# Tuning an antibody Fv against bacterial redox-active disulfide protein 2

The starting design was an antibody Fv with both chains on the target, bacterial redox-active disulfide protein 2 (possibly a single domain of it).

Target sequence: MLIEVFGPGCAKCETLLRNAKAAVEQSGGDHAVVKISDYAAMAARGILSTPALAIDGQLKFQGKVASPTEILDLIKA

Starting Fv: VH: QVQLQQSGPELVRPGVSVKISCKGSGYTFTNAVIHWVKQSHAESLEWIGVIILINGKANYNQKFKDKATMTVDISSSTAYLELARLTSEDSAIYYCARVDTTSIYTQYWGQGTLVTVSS VL: DIVMTQTPKFLLVSAGDKVTITCKASQSIYKYLTWYQQKPGQSPKLLIYYASNRYTGVPDRFTGSGYGTDFTFTISTVQAEDLAVYFCQQLLGGPLTFGGGTKVEIK

All structures and binding outcomes here were computed, not measured. Numbering is sequential along each chain. H: and L: mark the binder's heavy and light chains, and unprefixed residues are the target's.

CDR-H1 and CDR-H2 covered an alanine-rich helix (Ala40, Ala43, Ala44) and the loop holding Gly46 and Leu48, while CDR-H3 reached Arg45, Gln58 and Leu59. The light chain lay across the strand residues Leu2, Glu4, Val34 and Ile36, and CDR-L3 met Asp38.

## Round 1: L:L92T + L:G94R

Per the model, L:L92T + L:G94R probably lowered affinity sharply. In CDR-L3, L:Leu92 had only brushed Ile36, Asp38 and Ala41, while the L:Gly94 backbone hydrogen-bonded to Asp38. The variant had no reliable pose, so its contacts could not be read. Losing glycine's compactness or flexibility may have mattered.

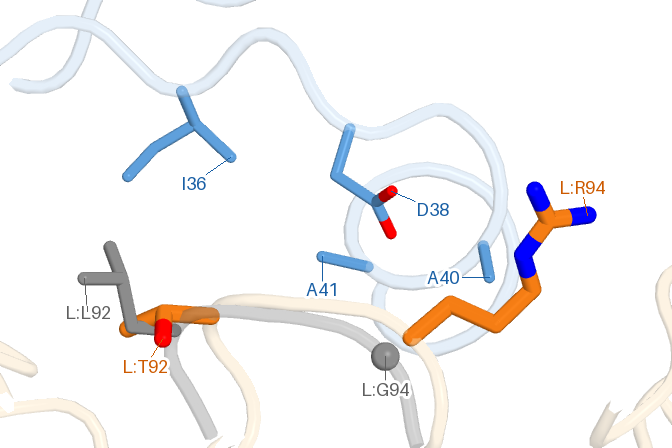
L:G94R and L:L92T near Ile36, Asp38, Ala40 and Ala41, with old side chains gray, new ones orange and target residues blue. These views use one predicted model apiece and draw its polar contacts as dashes; the text follows the consensus of the predictions, so the two can differ.

## Round 2: H:N59Q + L:G93D

As a variant of the current lead, H:N59Q + L:G93D was predicted to bind about equally well. The longer H:Gln59 kept Ala40 and Ala43 and added Tyr39. L:Asp93 pressed against Asp38, which glycine had only grazed, but brought like charges together. The effects may have cancelled, and neither change was kept.

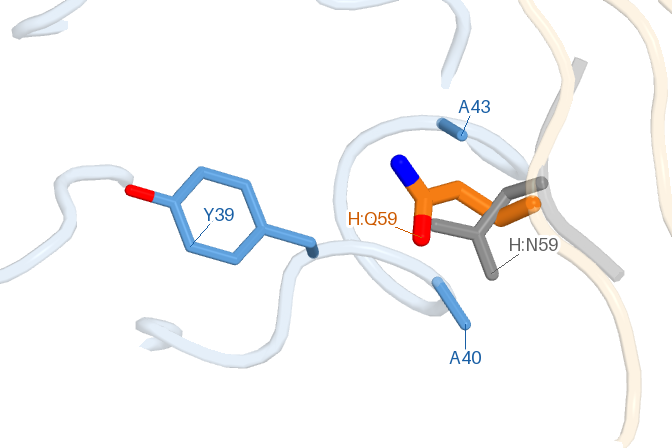
H:N59Q beside Tyr39, Ala40 and Ala43.

## Round 3: H:T101W + L:Y50H

The H:T101W + L:Y50H form gripped the target far less tightly in the model. H:Trp101 settled against Gly46 and Leu59, which threonine had just skimmed. In CDR-L2, L:Tyr50 had packed against Leu2 and Gly57 and hydrogen-bonded to Glu4, but the shorter histidine hardly reached them. That loss plausibly outweighed the new packing.

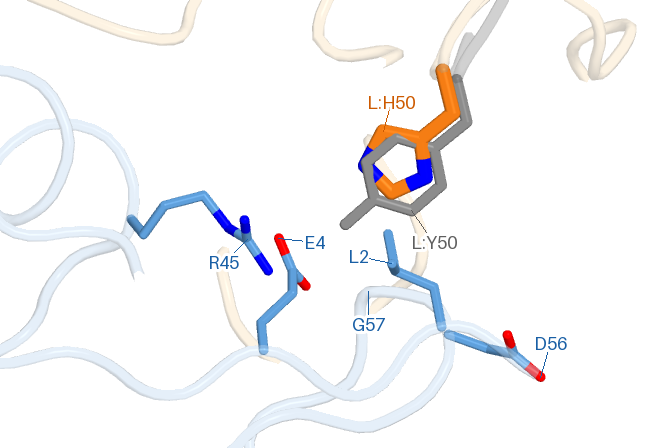
L:Y50H with Leu2, Glu4, Arg45, Asp56 and Gly57.

## Round 4: H:I52L + H:Y105L + L:G94E

For H:I52L + H:Y105L + L:G94E, the computed call was much worse. The original residues had supplied packing against Ala43, Gly46 and Leu48 (H:Ile52) and hydrogen bonds to Gln58 (H:Tyr105) and Asp38 (L:Gly94). No dependable pose emerged. Glutamate might have repelled Asp38, but the changes could not be separated.

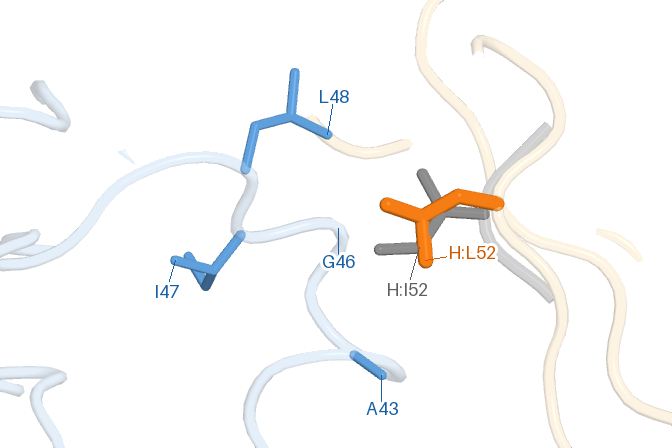
H:I52L, laid onto the earlier design's pose, near Ala43, Gly46, Ile47 and Leu48.

## Round 5: L:K31I + L:L91W + L:G94D

The model suggested that L:K31I + L:L91W + L:G94D cut affinity steeply. L:Ile31 kept lysine's contact with Leu2. Where leucine had grazed Ala41, L:Trp91 reached Ala44, and H:Val33 and H:Ile52 lost contacts with that helix. L:Asp94 kept the backbone bond to Asp38 and added Ala40, but placed acid beside acid. Crowding and repulsion may have outweighed new backbone bonds from the heavy chain.

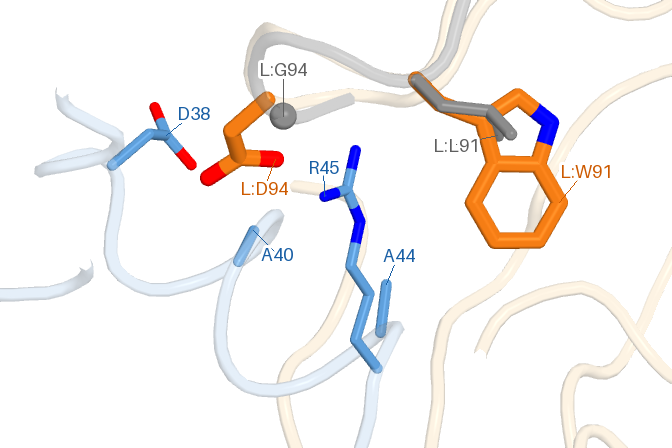
L:G94D and L:L91W with Asp38, Ala40, Ala44 and Arg45.

## Round 6: H:T101R + L:L91D

Next to the current lead, H:T101R + L:L91D was a weaker predicted binder. Both positions went from marginal contact to hydrogen bonding: H:Arg101 to the Gly46 backbone, also packing against Leu48, and L:Asp91 through its backbone to Arg45. However, existing contacts with Ala44, Leu2 and Val34 slipped. The new bonds perhaps did not repay the cost of stripping water from charged groups.

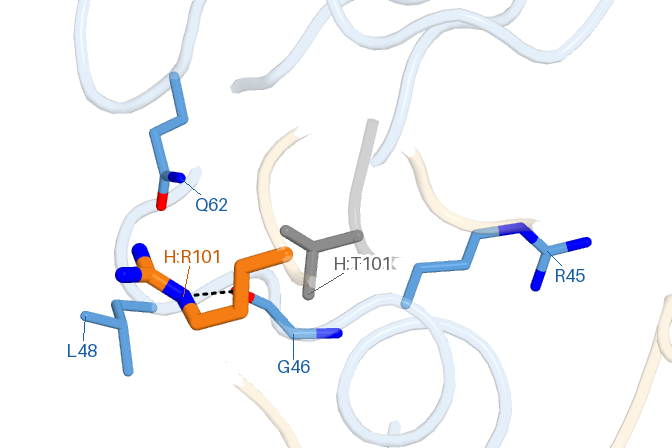
H:T101R near Arg45, Gly46, Leu48 and Gln62.

## Round 7: H:I54L + H:T102V + L:Y50T

The H:I54L + H:T102V + L:Y50T form was expected to hold the target far more loosely. H:Leu54 drew back from Leu48, and H:Val102 lost threonine's backbone hydrogen bond with Leu59. L:Thr50 made no lasting contact, apparently too short to span Leu2, Glu4 and Gly57 as tyrosine had. Any of these losses could have contributed.

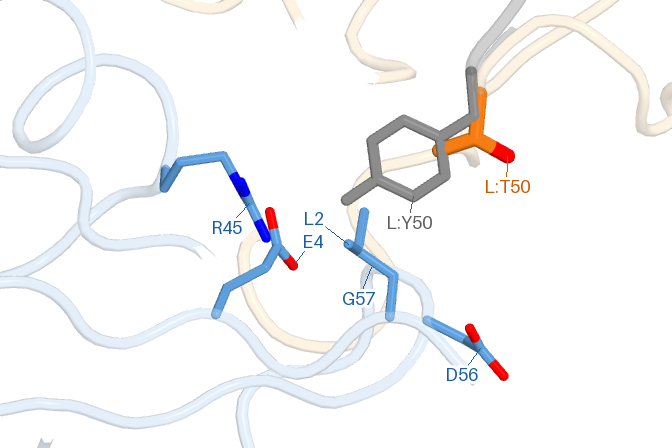
L:Y50T with Leu2, Glu4, Arg45, Asp56 and Gly57.

## Round 8: H:I52Y + H:I54S

H:I52Y + H:I54S drew a much worse prediction. H:Tyr52 kept isoleucine's partners and added Ile47, including a hydrogen bond to its backbone. The small, polar H:Ser54 largely let go of Leu48. Lost hydrophobic cover or an awkwardly large ring could have been responsible, though the contacts alone did not explain so large a drop.

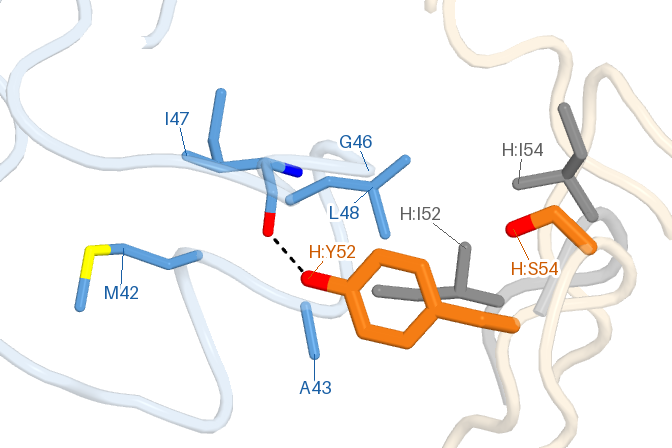
H:I52Y and H:I54S beside Met42, Ala43, Gly46, Ile47 and Leu48.

## Round 9: H:N59I + H:Y105T

According to the model, H:N59I + H:Y105T probably left affinity about unchanged. H:Ile59 met Ala40 and Ala43 as asparagine had, while H:Thr105 gave up the Gln58 hydrogen bond and any stable contact. Either that bond was worth little or a greasier residue against the alanines compensated. The starting design remained the current lead.

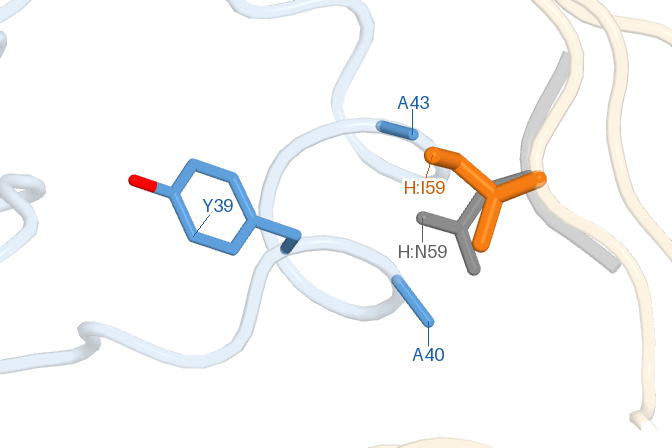
H:N59I beside Tyr39, Ala40 and Ala43.

## Round 10: H:N59M + L:Y32I + L:L91M

H:N59M + L:Y32I + L:L91M was predicted to bind more strongly and became the current lead. H:Met59 added Tyr39 to Ala40 and Ala43, a reasonable match for a flexible, nonpolar side chain. L:Met91, like leucine, only skimmed Ala41.

L:Ile32 gave up tyrosine's Glu4 hydrogen bond and only brushed Leu2, Val34 and Ile36. Meanwhile H:Ile104 gained a backbone bond with Gly57, and H:Tyr105 packed against Gln58. The smaller L:Ile32 may have let CDR-H3 seat better, but no change was tested alone.

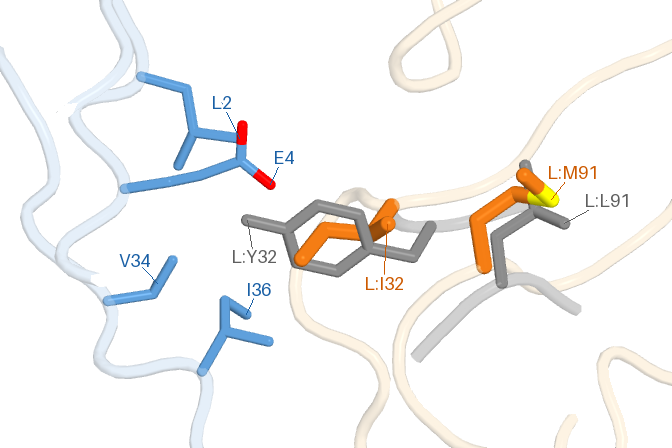
L:Y32I and L:L91M with Leu2, Glu4, Val34 and Ile36.

## Round 11: H:S103Y + H:Y105K

The H:S103Y + H:Y105K form had a weaker modelled grip. H:Tyr103 packed against Gln58, which serine had hardly met, but H:Lys105 lost tyrosine's hold on that residue. The H:Thr102 backbone bond with Leu59 and the H:Ile52 contact with Gly46 also went. A new salt bridge from L:Lys31 to Asp56 seemingly did not compensate.

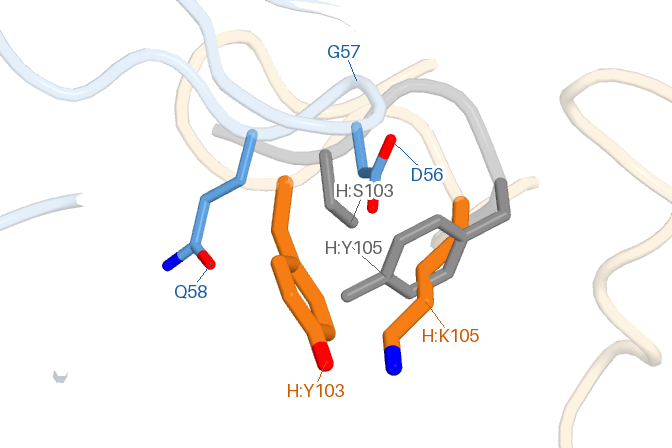
H:Y105K and H:S103Y near Asp56, Gly57 and Gln58.

## Round 12: H:N31R + L:I32Y

For H:N31R + L:I32Y, the model's verdict was far worse. Neither H:Asn31 nor H:Arg31 made sustained contact. The restored L:Tyr32 regained its Glu4 hydrogen bond and packed against Ile36 and Arg45, yet CDR-H3 lost its backbone bonds with Gly57 and Leu59. The ring may have hindered that loop, although an indirect effect of arginine remained possible.

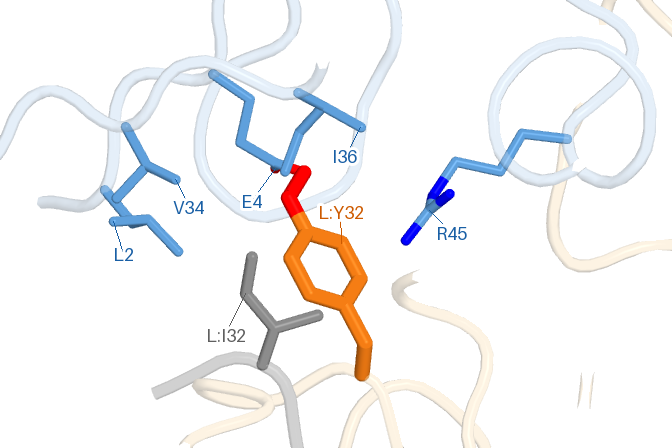
L:I32Y with Leu2, Glu4, Val34, Ile36 and Arg45.

## Round 13: H:I52D + H:Y105N + L:Y30M

Per the model, H:I52D + H:Y105N + L:Y30M likely reduced affinity greatly. H:Asp52 left Ala43 and scarcely met Gly46 or Leu48, and H:Ile54 also lost Leu48. H:Asn105 dropped Gln58, while L:Met30 preserved tyrosine's Val34 contact. A carboxylate facing that nonpolar patch was a plausible cause.

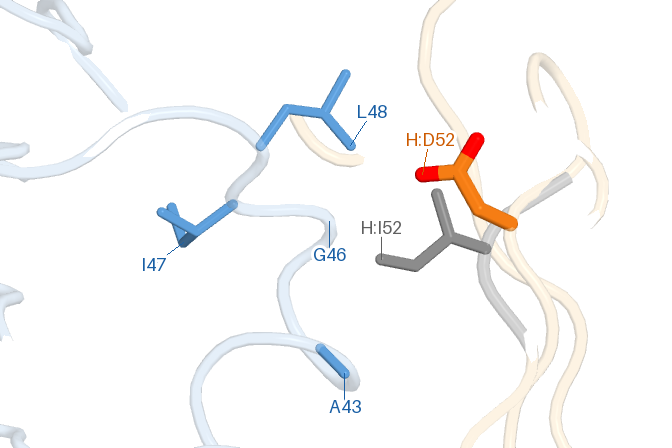
H:I52D near Ala43, Gly46, Ile47 and Leu48.

## Round 14: H:T101V + L:I32Y

H:T101V + L:I32Y came out a weaker predicted binder than the current lead. H:Thr101 had by now packed against Arg45 and Gly46, and valine loosened that contact. L:Tyr32 recovered all its original contacts, including the Glu4 bond. As in round 12, restoring them brought no net gain, though a second change again clouded the cause.

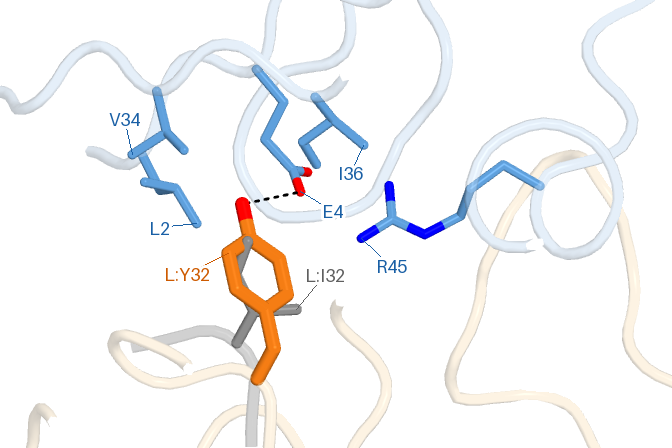
L:I32Y beside Leu2, Glu4, Val34, Ile36 and Arg45.

## Round 15: H:V50I + L:Y50D + L:G93I

The H:V50I + L:Y50D + L:G93I form was modelled as gripping less tightly. H:Ile50 kept Ala43 and Ala44, and L:Ile93 stayed as marginal as glycine near Asp38 and Ala41. L:Asp50 retained Leu2 but lost tyrosine's packing on Asp56 and Gly57 and its hydrogen bonds to Glu4 and Arg45. Its negative charge beside Glu4 was the likeliest problem.

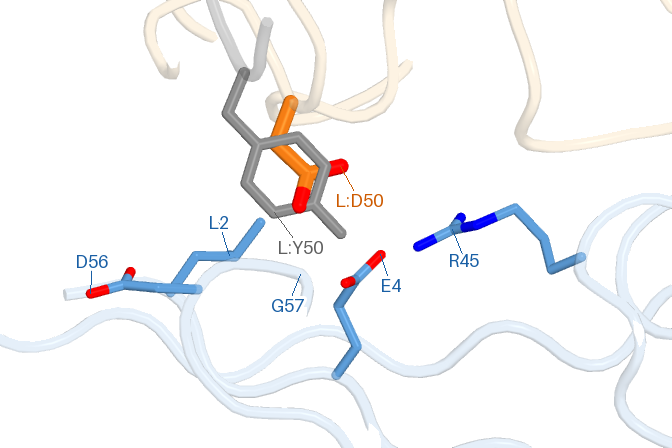
L:Y50D with Leu2, Glu4, Arg45, Asp56 and Gly57.

## Round 16: H:V50I + L:L92R

For H:V50I + L:L92R, the computed call was better, making it the current lead. H:Ile50, larger than valine by a methyl group, added Ala40 to Ala43 and Ala44. L:Arg92 stayed peripheral like leucine, near Asp38 but without a salt bridge.

Framework H:Trp47 reached Ala40, L:Tyr30 reached Ile36 and H:Tyr105 bonded to the Gly57 backbone, while H:Val33, H:Ile52 and H:Ile54 each shed some packing. Fuller cover around Ala40 may have helped, but neither change was isolated.

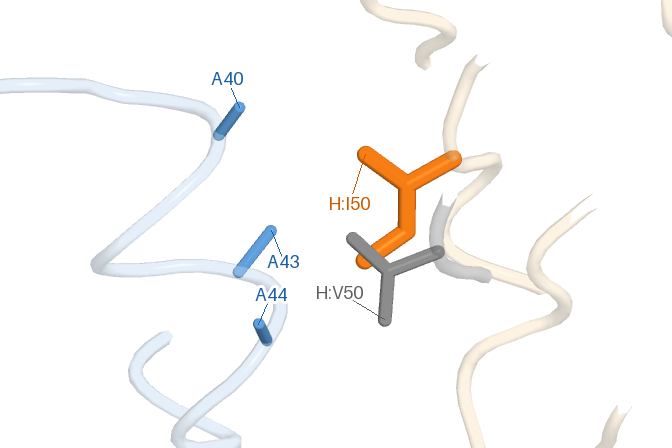
H:V50I against Ala40, Ala43 and Ala44.

## The best design and what the target wants

The best design carried H:V50I + H:N59M + L:Y32I + L:L91M + L:L92R. It was predicted to bind far better than the start, with a confidently modelled interface.

Final Fv: VH: QVQLQQSGPELVRPGVSVKISCKGSGYTFTNAVIHWVKQSHAESLEWIGIIILINGKAMYNQKFKDKATMTVDISSSTAYLELARLTSEDSAIYYCARVDTTSIYTQYWGQGTLVTVSS VL: DIVMTQTPKFLLVSAGDKVTITCKASQSIYKILTWYQQKPGQSPKLLIYYASNRYTGVPDRFTGSGYGTDFTFTISTVQAEDLAVYFCQQMRGGPLTFGGGTKVEIK

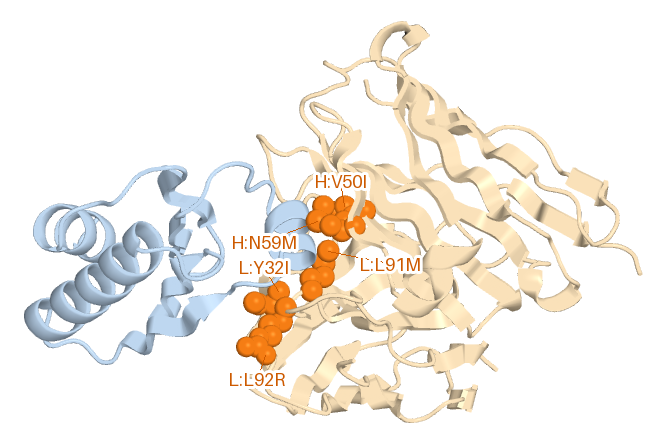
The whole final complex, with the target pale blue, the binder pale orange and side chains that differ from the start as orange spheres.

With changes always grouped, position-level lessons were inferences. The predictions favored nonpolar cover for the helix and Leu48, supplied by H:Trp47, H:Ile50, H:Ile52 and H:Met59. On the strands they favored L:Tyr50, long enough to bond with Glu4 and the Gly57 backbone, alongside the compact L:Ile32 on Ile36. L:Tyr30, L:Lys31 and framework L:Tyr67 completed the cover of Ile36, Val34 and Leu2.

The predictions also favored keeping L:Gly94 at Asp38 and the original CDR-H3, with H:Thr101 on Gly46, H:Ile104 on Arg45 and H:Tyr105 on Gly57, although H:Tyr105 was once replaced without net cost. They argued against acids facing Glu4 or the Leu48 patch, charged residues at L:94, a shorter residue at L:50, and replacing H:Ile52 or H:Ile54. An added hydrogen bond was not enough by itself, especially when existing contacts slipped.